# A nanobody against the strands and helix of a Bacillaceae protein

The surface this nanobody covers, on a cytoplasmic protein from Bacillaceae, runs from one face of a helix across neighboring strands and into their adjoining loops. All structures and effects on binding described here come from a computer model's assessment of the interface, and none has been measured.

The target sequence: MRFPKDEDGQTLELLYKNGVDFNKKHQLDFFIVLENEKDAFELGRELEERNFMFTIEEDPETKEWVCCVTKEMYLDYDEIVSFQKELNKLSKPFNGYCDGWGTLVE

The starting nanobody, our first lead: EVQLVESGGGVVQPGGSLRLSCAASGFPIRYSTTAWYRQAAGIERELIASIIGIDIIKYVDSVKGRFTISRDNSENTMYLQMNSLRAEDTGLYYCARINRRSSTPDYWGQGTLVTVSS

The predicted pose of the binder on its target:
Amino acid sequence: MRFPKDEDGQTLELLYKNGVDFNKKHQLDFFIVLENEKDAFELGRELEERNFMFTIEEDPETKEWVCCVTKEMYLDYDEIVSFQKELNKLSKPFNGYCDGWGTLVE
Amino acid sequence: EVQLVESGGGVVQPGGSLRLSCAASGFPIRYSTTAWYRQAAGIERELIASIIGIDIIKYVDSVKGRFTISRDNSENTMYLQMNSLRAEDTGLYYCARINRRSSTPDYWGQGTLVTVSS
């Protein structure tokens, strides 16, 4: 199986080499970084209205506000890139940006 | 300042019940990942139940069906209702906030002792 050479493709390649099953859906966590508490909770209200599954927290060391959006999906490059673009669009009004993703292992 | 304070531990007979509380301050529990861990003597802390964000609840198999995690967002408090208690449930019970990016606890409570004995 071939993967693109960008960060998303490299993450997928690592998961594939570690034997993760690409034929089933996984819960993927997407991280959005925000500048302050107000922006984070305003994004949170928008996400709640749209029935996203998410958490919001201030990182105790970096003091960054992080919103983690969780979505069940296949480990498909185009779906992952498309969803990151959607999250960036939703986050921009609140000065937020998508800063990576990972998968929860079941 | 982030704080988590457990209460509700005590001594109970096998088959009995206890309700633990975890009062949180310094962050809204509604949007957080918070969890109960327990520690038996000589063993590392183990995750037993968690609430992730608004509505995801998970349990380990050994407590499933006997323990119920819940929270009251207006009181900023998480609970663990423990029913059908067994001797092996004896230990220190901690609540924690889990940093979602690192997948590790970043704040802990002090612990509350649960003893199940006849």
């Amino acid at each position: 199986m071939r993967f693109p050479k960008d960060e998303d493709g490299q993450t997928l390649e690592l998961l594939y080499k570690n034997g993760v099953d690409f034929n089933k859906k996984h819960q993927l966590d997407f991280f959005i970084v925000l500048e302050n508490e107000k922006d984070a909770f305003e994004l949170g209200r928008e996400l709640e209205e749209r029935n996203f599954m998410f958490t919001i927290e201030e990182d105790p060391e970096t003091k960054e506000w992080v919103c983690c959006v969780t979505k069940e999906m296949y480990l498909d490059y185009d779906e992952i890139v498309s969803f990151q673009k959607e999250l960036n669009k939703l986050s921009k009004p609140f000065n937020g940006y998508c800063d990576g993703w990972g998968t929860l292992v079941e | 300042e982030v704080q988590l304070v457990e209460s509700g531990g005590g001594v109970v007979q096998p088959g009995g019940s206890l309700r633990l509380s975890c009062a949180a301050s310094g962050f809204p529990i509604r949007y957080s990942t918070t969890a109960w861990y327990r520690q038996a003597a000589g063993i590392e802390r183990e995750l037993i139940a968690s609430i992730i964000g608004i509505d995801i609840i998970k349990y380990v198999d050994s407590v499933k069906g006997r323990f119920t995690i819940s929270r009251d967002n207006s009181e900023n408090t998480m609970y663990l209702q423990m029913n059908s208690l067994r001797a092996e449930d004896t230990g220190l019970y901690y609540c924690a906030r889990i940093n979602r990016r690192s997948s590790t606890p970043d704040y802990w409570g002090q612990g509350t002792l649960v003893t199940v004995s006849s």

Residues are numbered sequentially along each chain, without an antibody numbering scheme.

## CDR3 and CDR1, from loop to helix

What does S102R do at a CDR3 position where serine makes no lasting contact? The variant is more likely to bind, by the model, and becomes the current lead. Arg102 forms salt bridges with the target's Asp59 and Glu61, probably because its long, positive side chain reaches acids that serine cannot. The binder's Arg101 meanwhile switches from target Asp99 to Glu64.

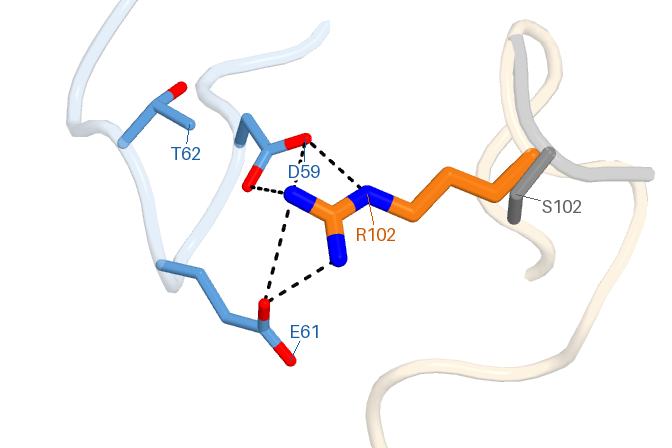
S102R, with the old side chain in gray, the new one in orange, and target Asp59, Glu61 and Thr62 in blue. The close-ups each come from a single predicted structure, whose polar contacts are dashed; some don't hold up in repeat predictions, and the text doesn't count them.

How about S103Y next door, where serine only grazes the target's Leu104? The predicted chance of binding stays about level, so the mutation is left out. Tyrosine lies against target Asp29 and Leu104 and hydrogen-bonds to Asp29, but these contacts bring no clear benefit.

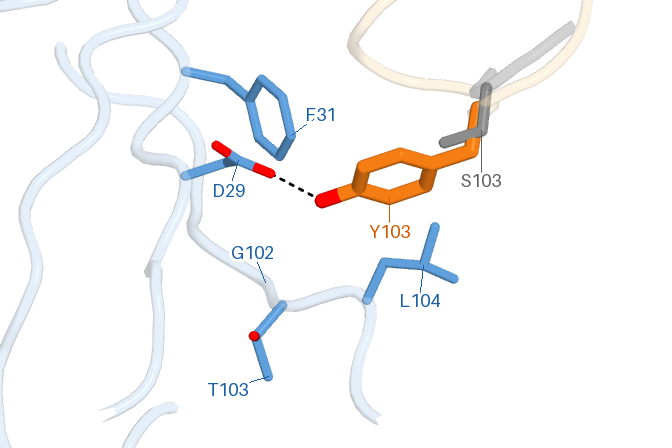
S103Y beside target Asp29, Phe31 and Leu104.

What follows from Y31L/R101Q? The binder's Tyr31 rests on target Phe41, Phe54 and Ile56 and hydrogen-bonds to Glu48, while Arg101 touches target Phe31 and Val66 and pairs with Glu64. The model finds this variant less likely to bind. Both replacements retain some packing, and Leu31 keeps a backbone hydrogen bond to target Ile56, but their links to the glutamates disappear. Either loss could be responsible.

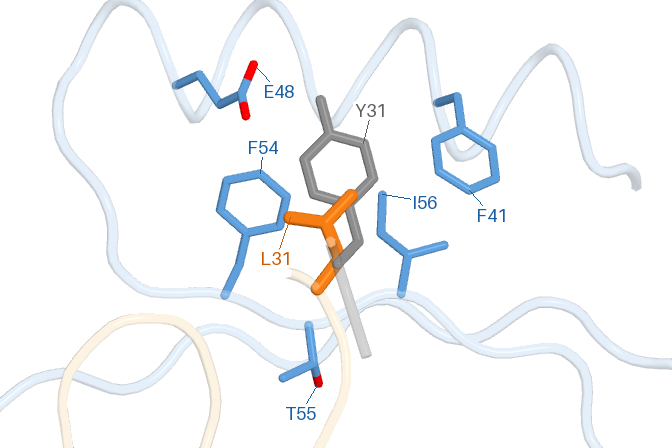
Y31L among target Phe41, Glu48, Phe54 and Ile56.

How does S103A/D106S fare, given that Ser103 brushes target Leu104 and Asp106 leans on target Pro60? Binding becomes far less likely, by the model, which cannot place the nanobody reliably. Asp106 may help shape CDR3, although the two mutations cannot be judged separately.

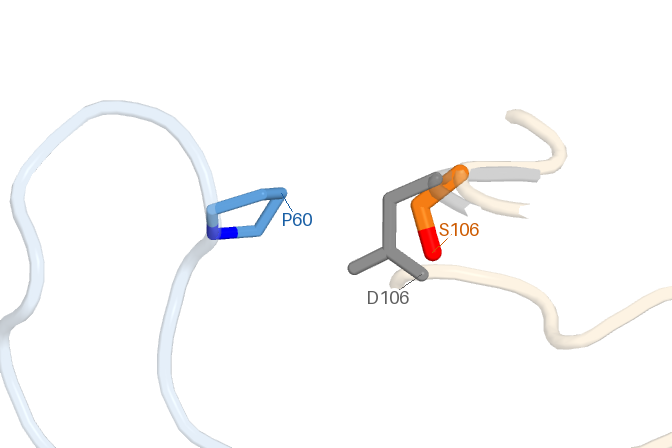
D106S next to target Pro60.

## CDR3 and the target's acidic loop

What if R102L puts a hydrophobic side chain where arginine pairs with target Asp59 and Glu61? The model rates it less likely to bind than the current lead. Leu102 finds no stable partner, and the binder's Asn99 loses its hydrogen bond to Asp59. This suggests that the position needs charge as well as size.

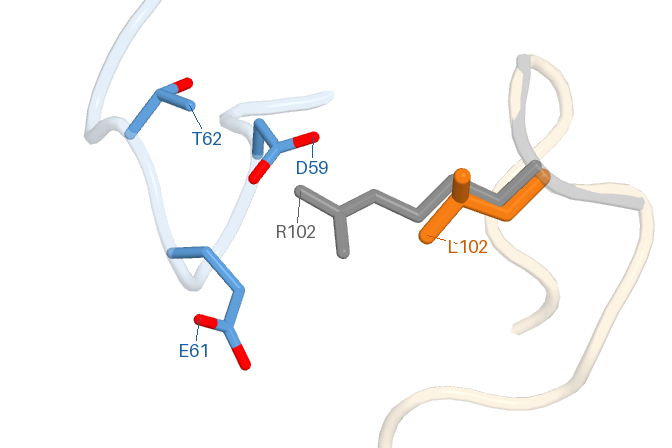
R102L near target Asp59, Glu61 and Thr62.

And R101Y/D106T, which replaces the arginine meeting target Phe31, Val66 and Glu64 and the aspartate against target Pro60? The modelled likelihood of binding drops steeply, and no trustworthy complex emerges. Tyrosine could in principle lie against Phe31, but it cannot form a salt bridge, which may be part of the cost.

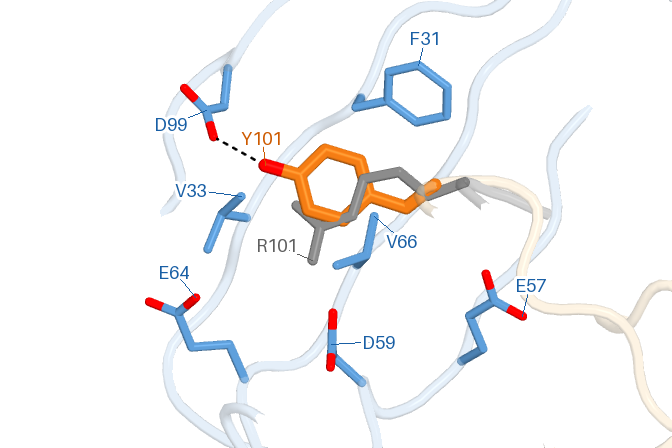
R101Y amid target Phe31, Glu57, Glu64 and Val66.

Does the picture change with R101Y/Y107F, which replaces the same arginine, keeps Asp106 and takes the hydroxyl off Tyr107, another neighbor of target Pro60? This variant too is far less likely to bind, by the model, and its placement is uncertain. Suspicion falls on the shared R101Y, though it is never tested alone.

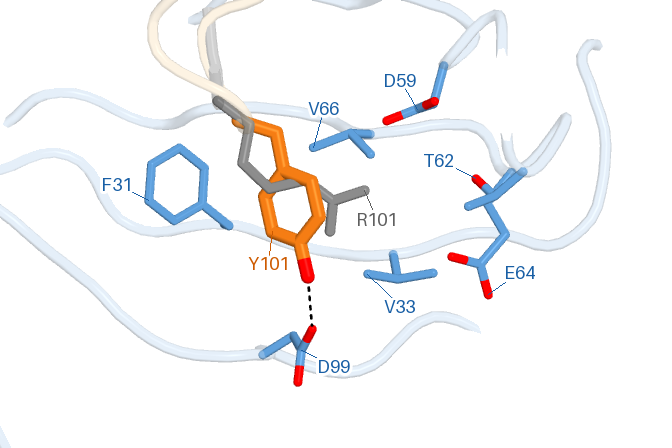
R101Y with target Phe31, Asp59, Glu64 and Asp99.

What happens with R30I/R102S, when Arg30 bridges to Glu48 on the target's helix and Arg102 to target Asp59 and Glu61? The model makes binding much less likely and offers no dependable arrangement. The starting nanobody docks with Ser102, so losing the charge at position 30 plausibly adds to the damage. The current lead still carries only S102R.

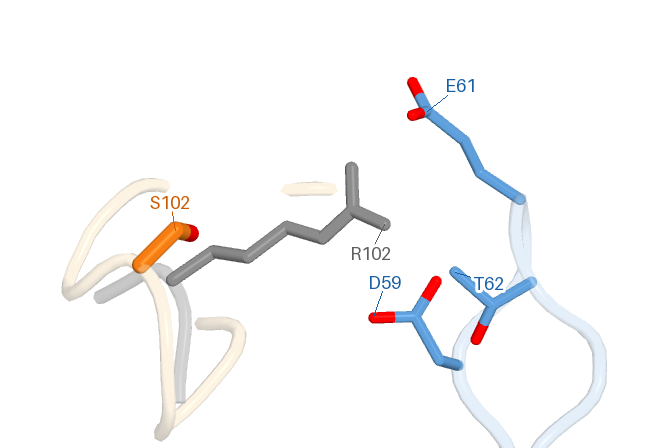
R102S facing target Asp59, Glu61 and Thr62.

## Across the target's strands

What comes of I29L/S103Y, combining a CDR1 isoleucine that has no regular target partner with the serine that skims target Leu104? By the model, the pair is more likely to bind, and both mutations join the current lead. Tyr103 again hydrogen-bonds to target Asp29 and sits against Asp29 and Leu104, while the binder's Leu29 makes no lasting contact. Since S103Y alone changes little, Leu29 seems to matter, by itself or with the tyrosine, in a way the contacts do not explain.

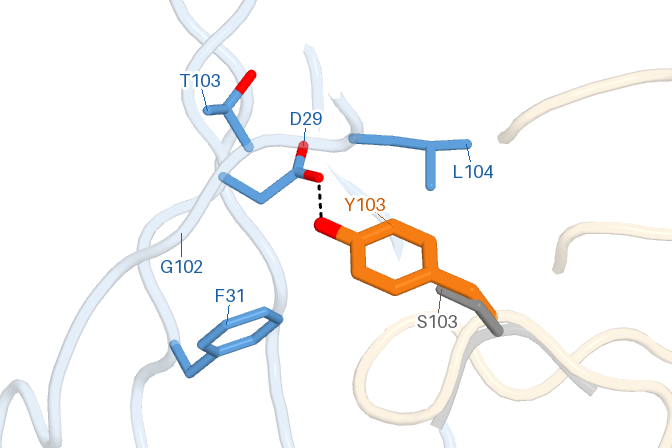
S103Y alongside target Asp29, Thr103 and Leu104.

How does the interface respond to N99R/R101F? Asn99 hydrogen-bonds to target Asp59, and Arg101 now touches target Phe31 while pairing with Glu64 and Asp99. Predicted binding is far less likely, with no reliable structure to inspect. Net charge is unchanged, so the location of the arginine may matter, or the larger residue at binder position 99 may not fit.

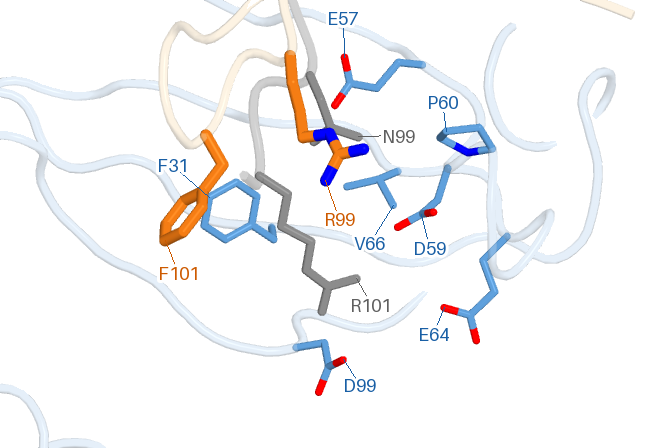
N99R/R101F among target Phe31, Asp59, Glu64 and Asp99.

What about I54G/R102S, which removes a CDR2 side chain lying on target Glu48 and Phe54 along with the arginine engaging target Asp59 and Glu61? The model judges this variant much less likely to bind. Neither new residue holds a contact, and the binder's Arg101 lets go of target Glu64. Lost packing and lost charge pairing may both contribute.

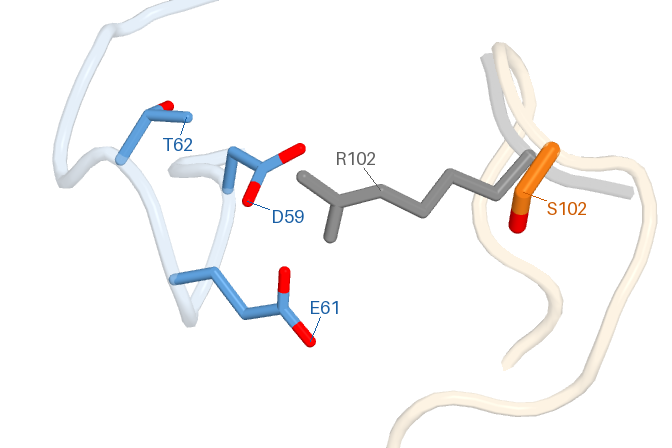
R102S opposite target Asp59, Glu61 and Thr62.

Where does R30Y/Y103F take us, altering the salt bridge to target Glu48 and the tyrosine on target Asp29 and Leu104? Binding is less likely, according to the model. Tyr30 still touches and hydrogen-bonds to Glu48, but without a charge, and Phe103 keeps Leu104 while losing Asp29. Each acid probably prefers its previous, more polar partner, though the effects are not separated.

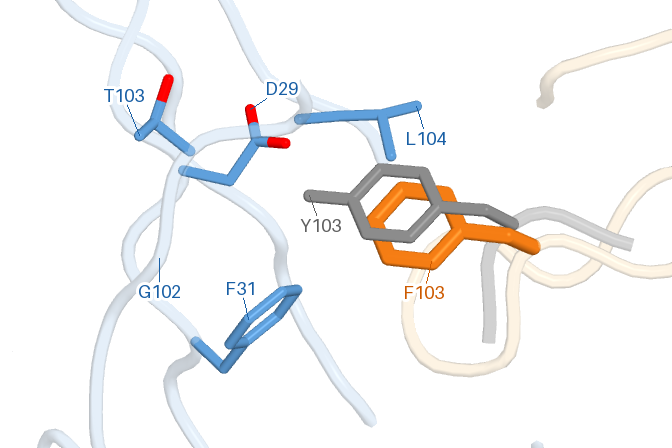
Y103F by target Asp29, Phe31 and Leu104.

## From the acidic loop to CDR2 and back

What does a small polar residue do in R102T, replacing the arginine paired with target Asp59 and Glu61? It leaves the nanobody less likely to bind in the model. Thr102 makes no steady contact, the binder's Arg101 loses target Glu64, and Arg100 loses its backbone hydrogen bond to target Glu57. Like serine and leucine, threonine presumably lacks the necessary reach and charge.

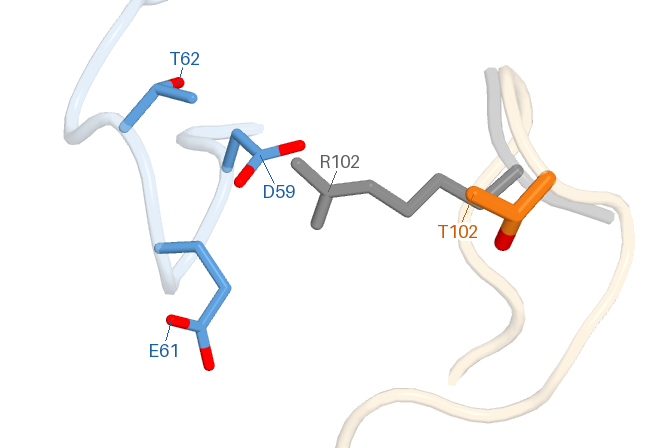
R102T near target Asp59, Glu61 and Thr62.

What is the effect of T33A/I56L, where the binder's Thr33 just brushes target Thr55 and its Ile56 rests on target Met53? The model considers the variant more likely to bind, making it the current lead. Ala33 still only skims Thr55, and Leu56 lightly touches target Gln27 and Met53. The binder's Ile54 even loses its packing, and Arg102 its salt bridge to target Glu61, so the contacts do not account for the gain.

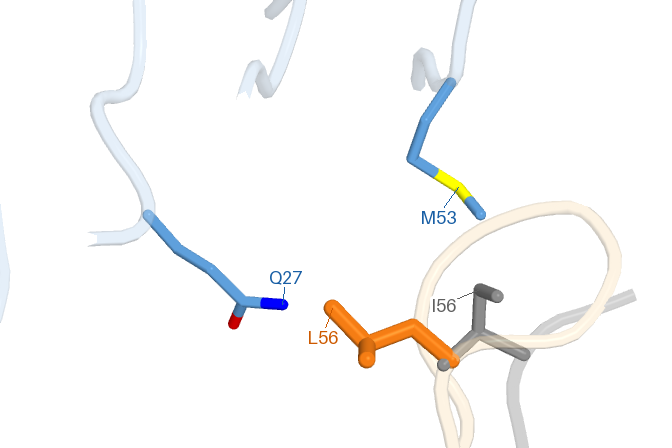
I56L beside target Gln27 and Met53.

How does L56I/R102G compare, undoing that lightly touching leucine and replacing the arginine still paired with target Asp59? Its chance of binding is lower, by the model, and the current lead stands. The binder's Ile56 settles back onto target Met53, but Gly102 holds nothing. The missing arginine is a likely cause, given the single mutations there, although the reversal may contribute.

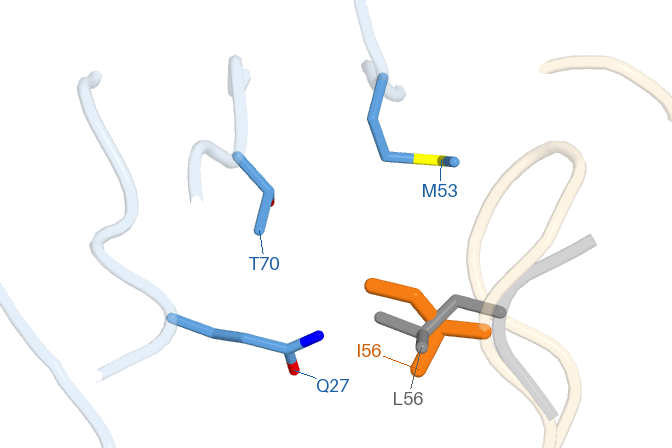
L56I with target Gln27, Met53 and Thr70.

What does T104R do to a CDR3 threonine with no consistent target contact? The nanobody becomes more likely to bind, by the model, and the mutation is kept. Arg104 forms a salt bridge with target Glu61, the binder's Arg101 trades target Asp99 for Asp59, and its Ile54 regains target Glu48 and Phe54. The acidic loop apparently has room for another positive partner.

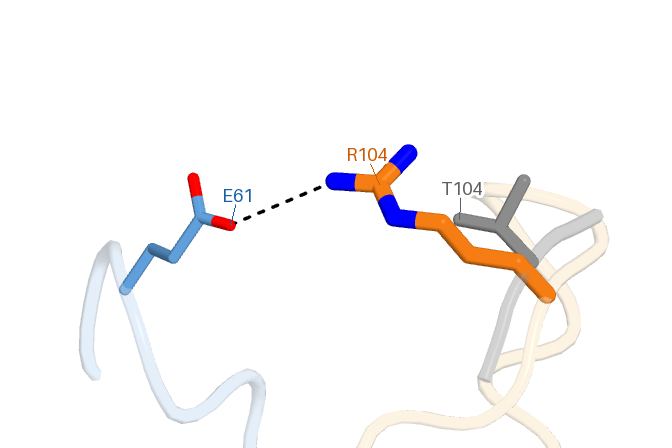
T104R next to target Glu61.

## The whole interface

The best design overall carries I29L/T33A/I56L/S102R/S103Y/T104R. By the model, it is far more likely to bind than the starting nanobody, and its interface is predicted with confidence.

Its sequence: EVQLVESGGGVVQPGGSLRLSCAASGFPLRYSATAWYRQAAGIERELIASIIGIDLIKYVDSVKGRFTISRDNSENTMYLQMNSLRAEDTGLYYCARINRRRYRPDYWGQGTLVTVSS

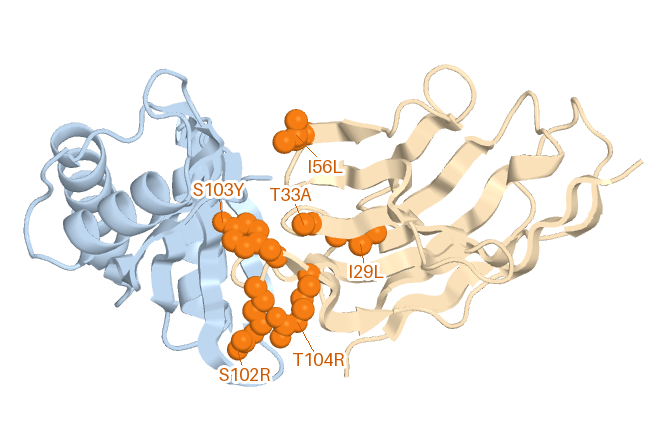
The final complex, with the target in pale blue, the binder in pale orange, and side chains that differ from the start as orange spheres.

The predictions favor long, positive side chains in CDR3, facing the target's Asp59, Glu61 and Glu64. The evidence is cleanest for binder Arg102 and Arg104, each introduced alone. Arg101 is only ever replaced alongside another mutation, always unfavorably, and Arg100 pairs with target Asp29 but is untested.

On the helix side, the favored designs keep binder Arg30 against target Glu48, Tyr31 for aromatic packing and hydrogen bonding, and hydrophobic Ile54 beside target Phe54. Binder Tyr103 offers a ring to target Leu104 and a hydroxyl to Asp29, but its predicted benefit appears only together with Leu29. Ala33 and Leu56 likewise come as a pair.

The predictions argue against uncharged residues at binder position 102 and, less directly, against aromatic replacements for Arg101 or changes to Asp106 beside target Pro60. Above all, they favor giving the target's exposed acids a positive partner within reach.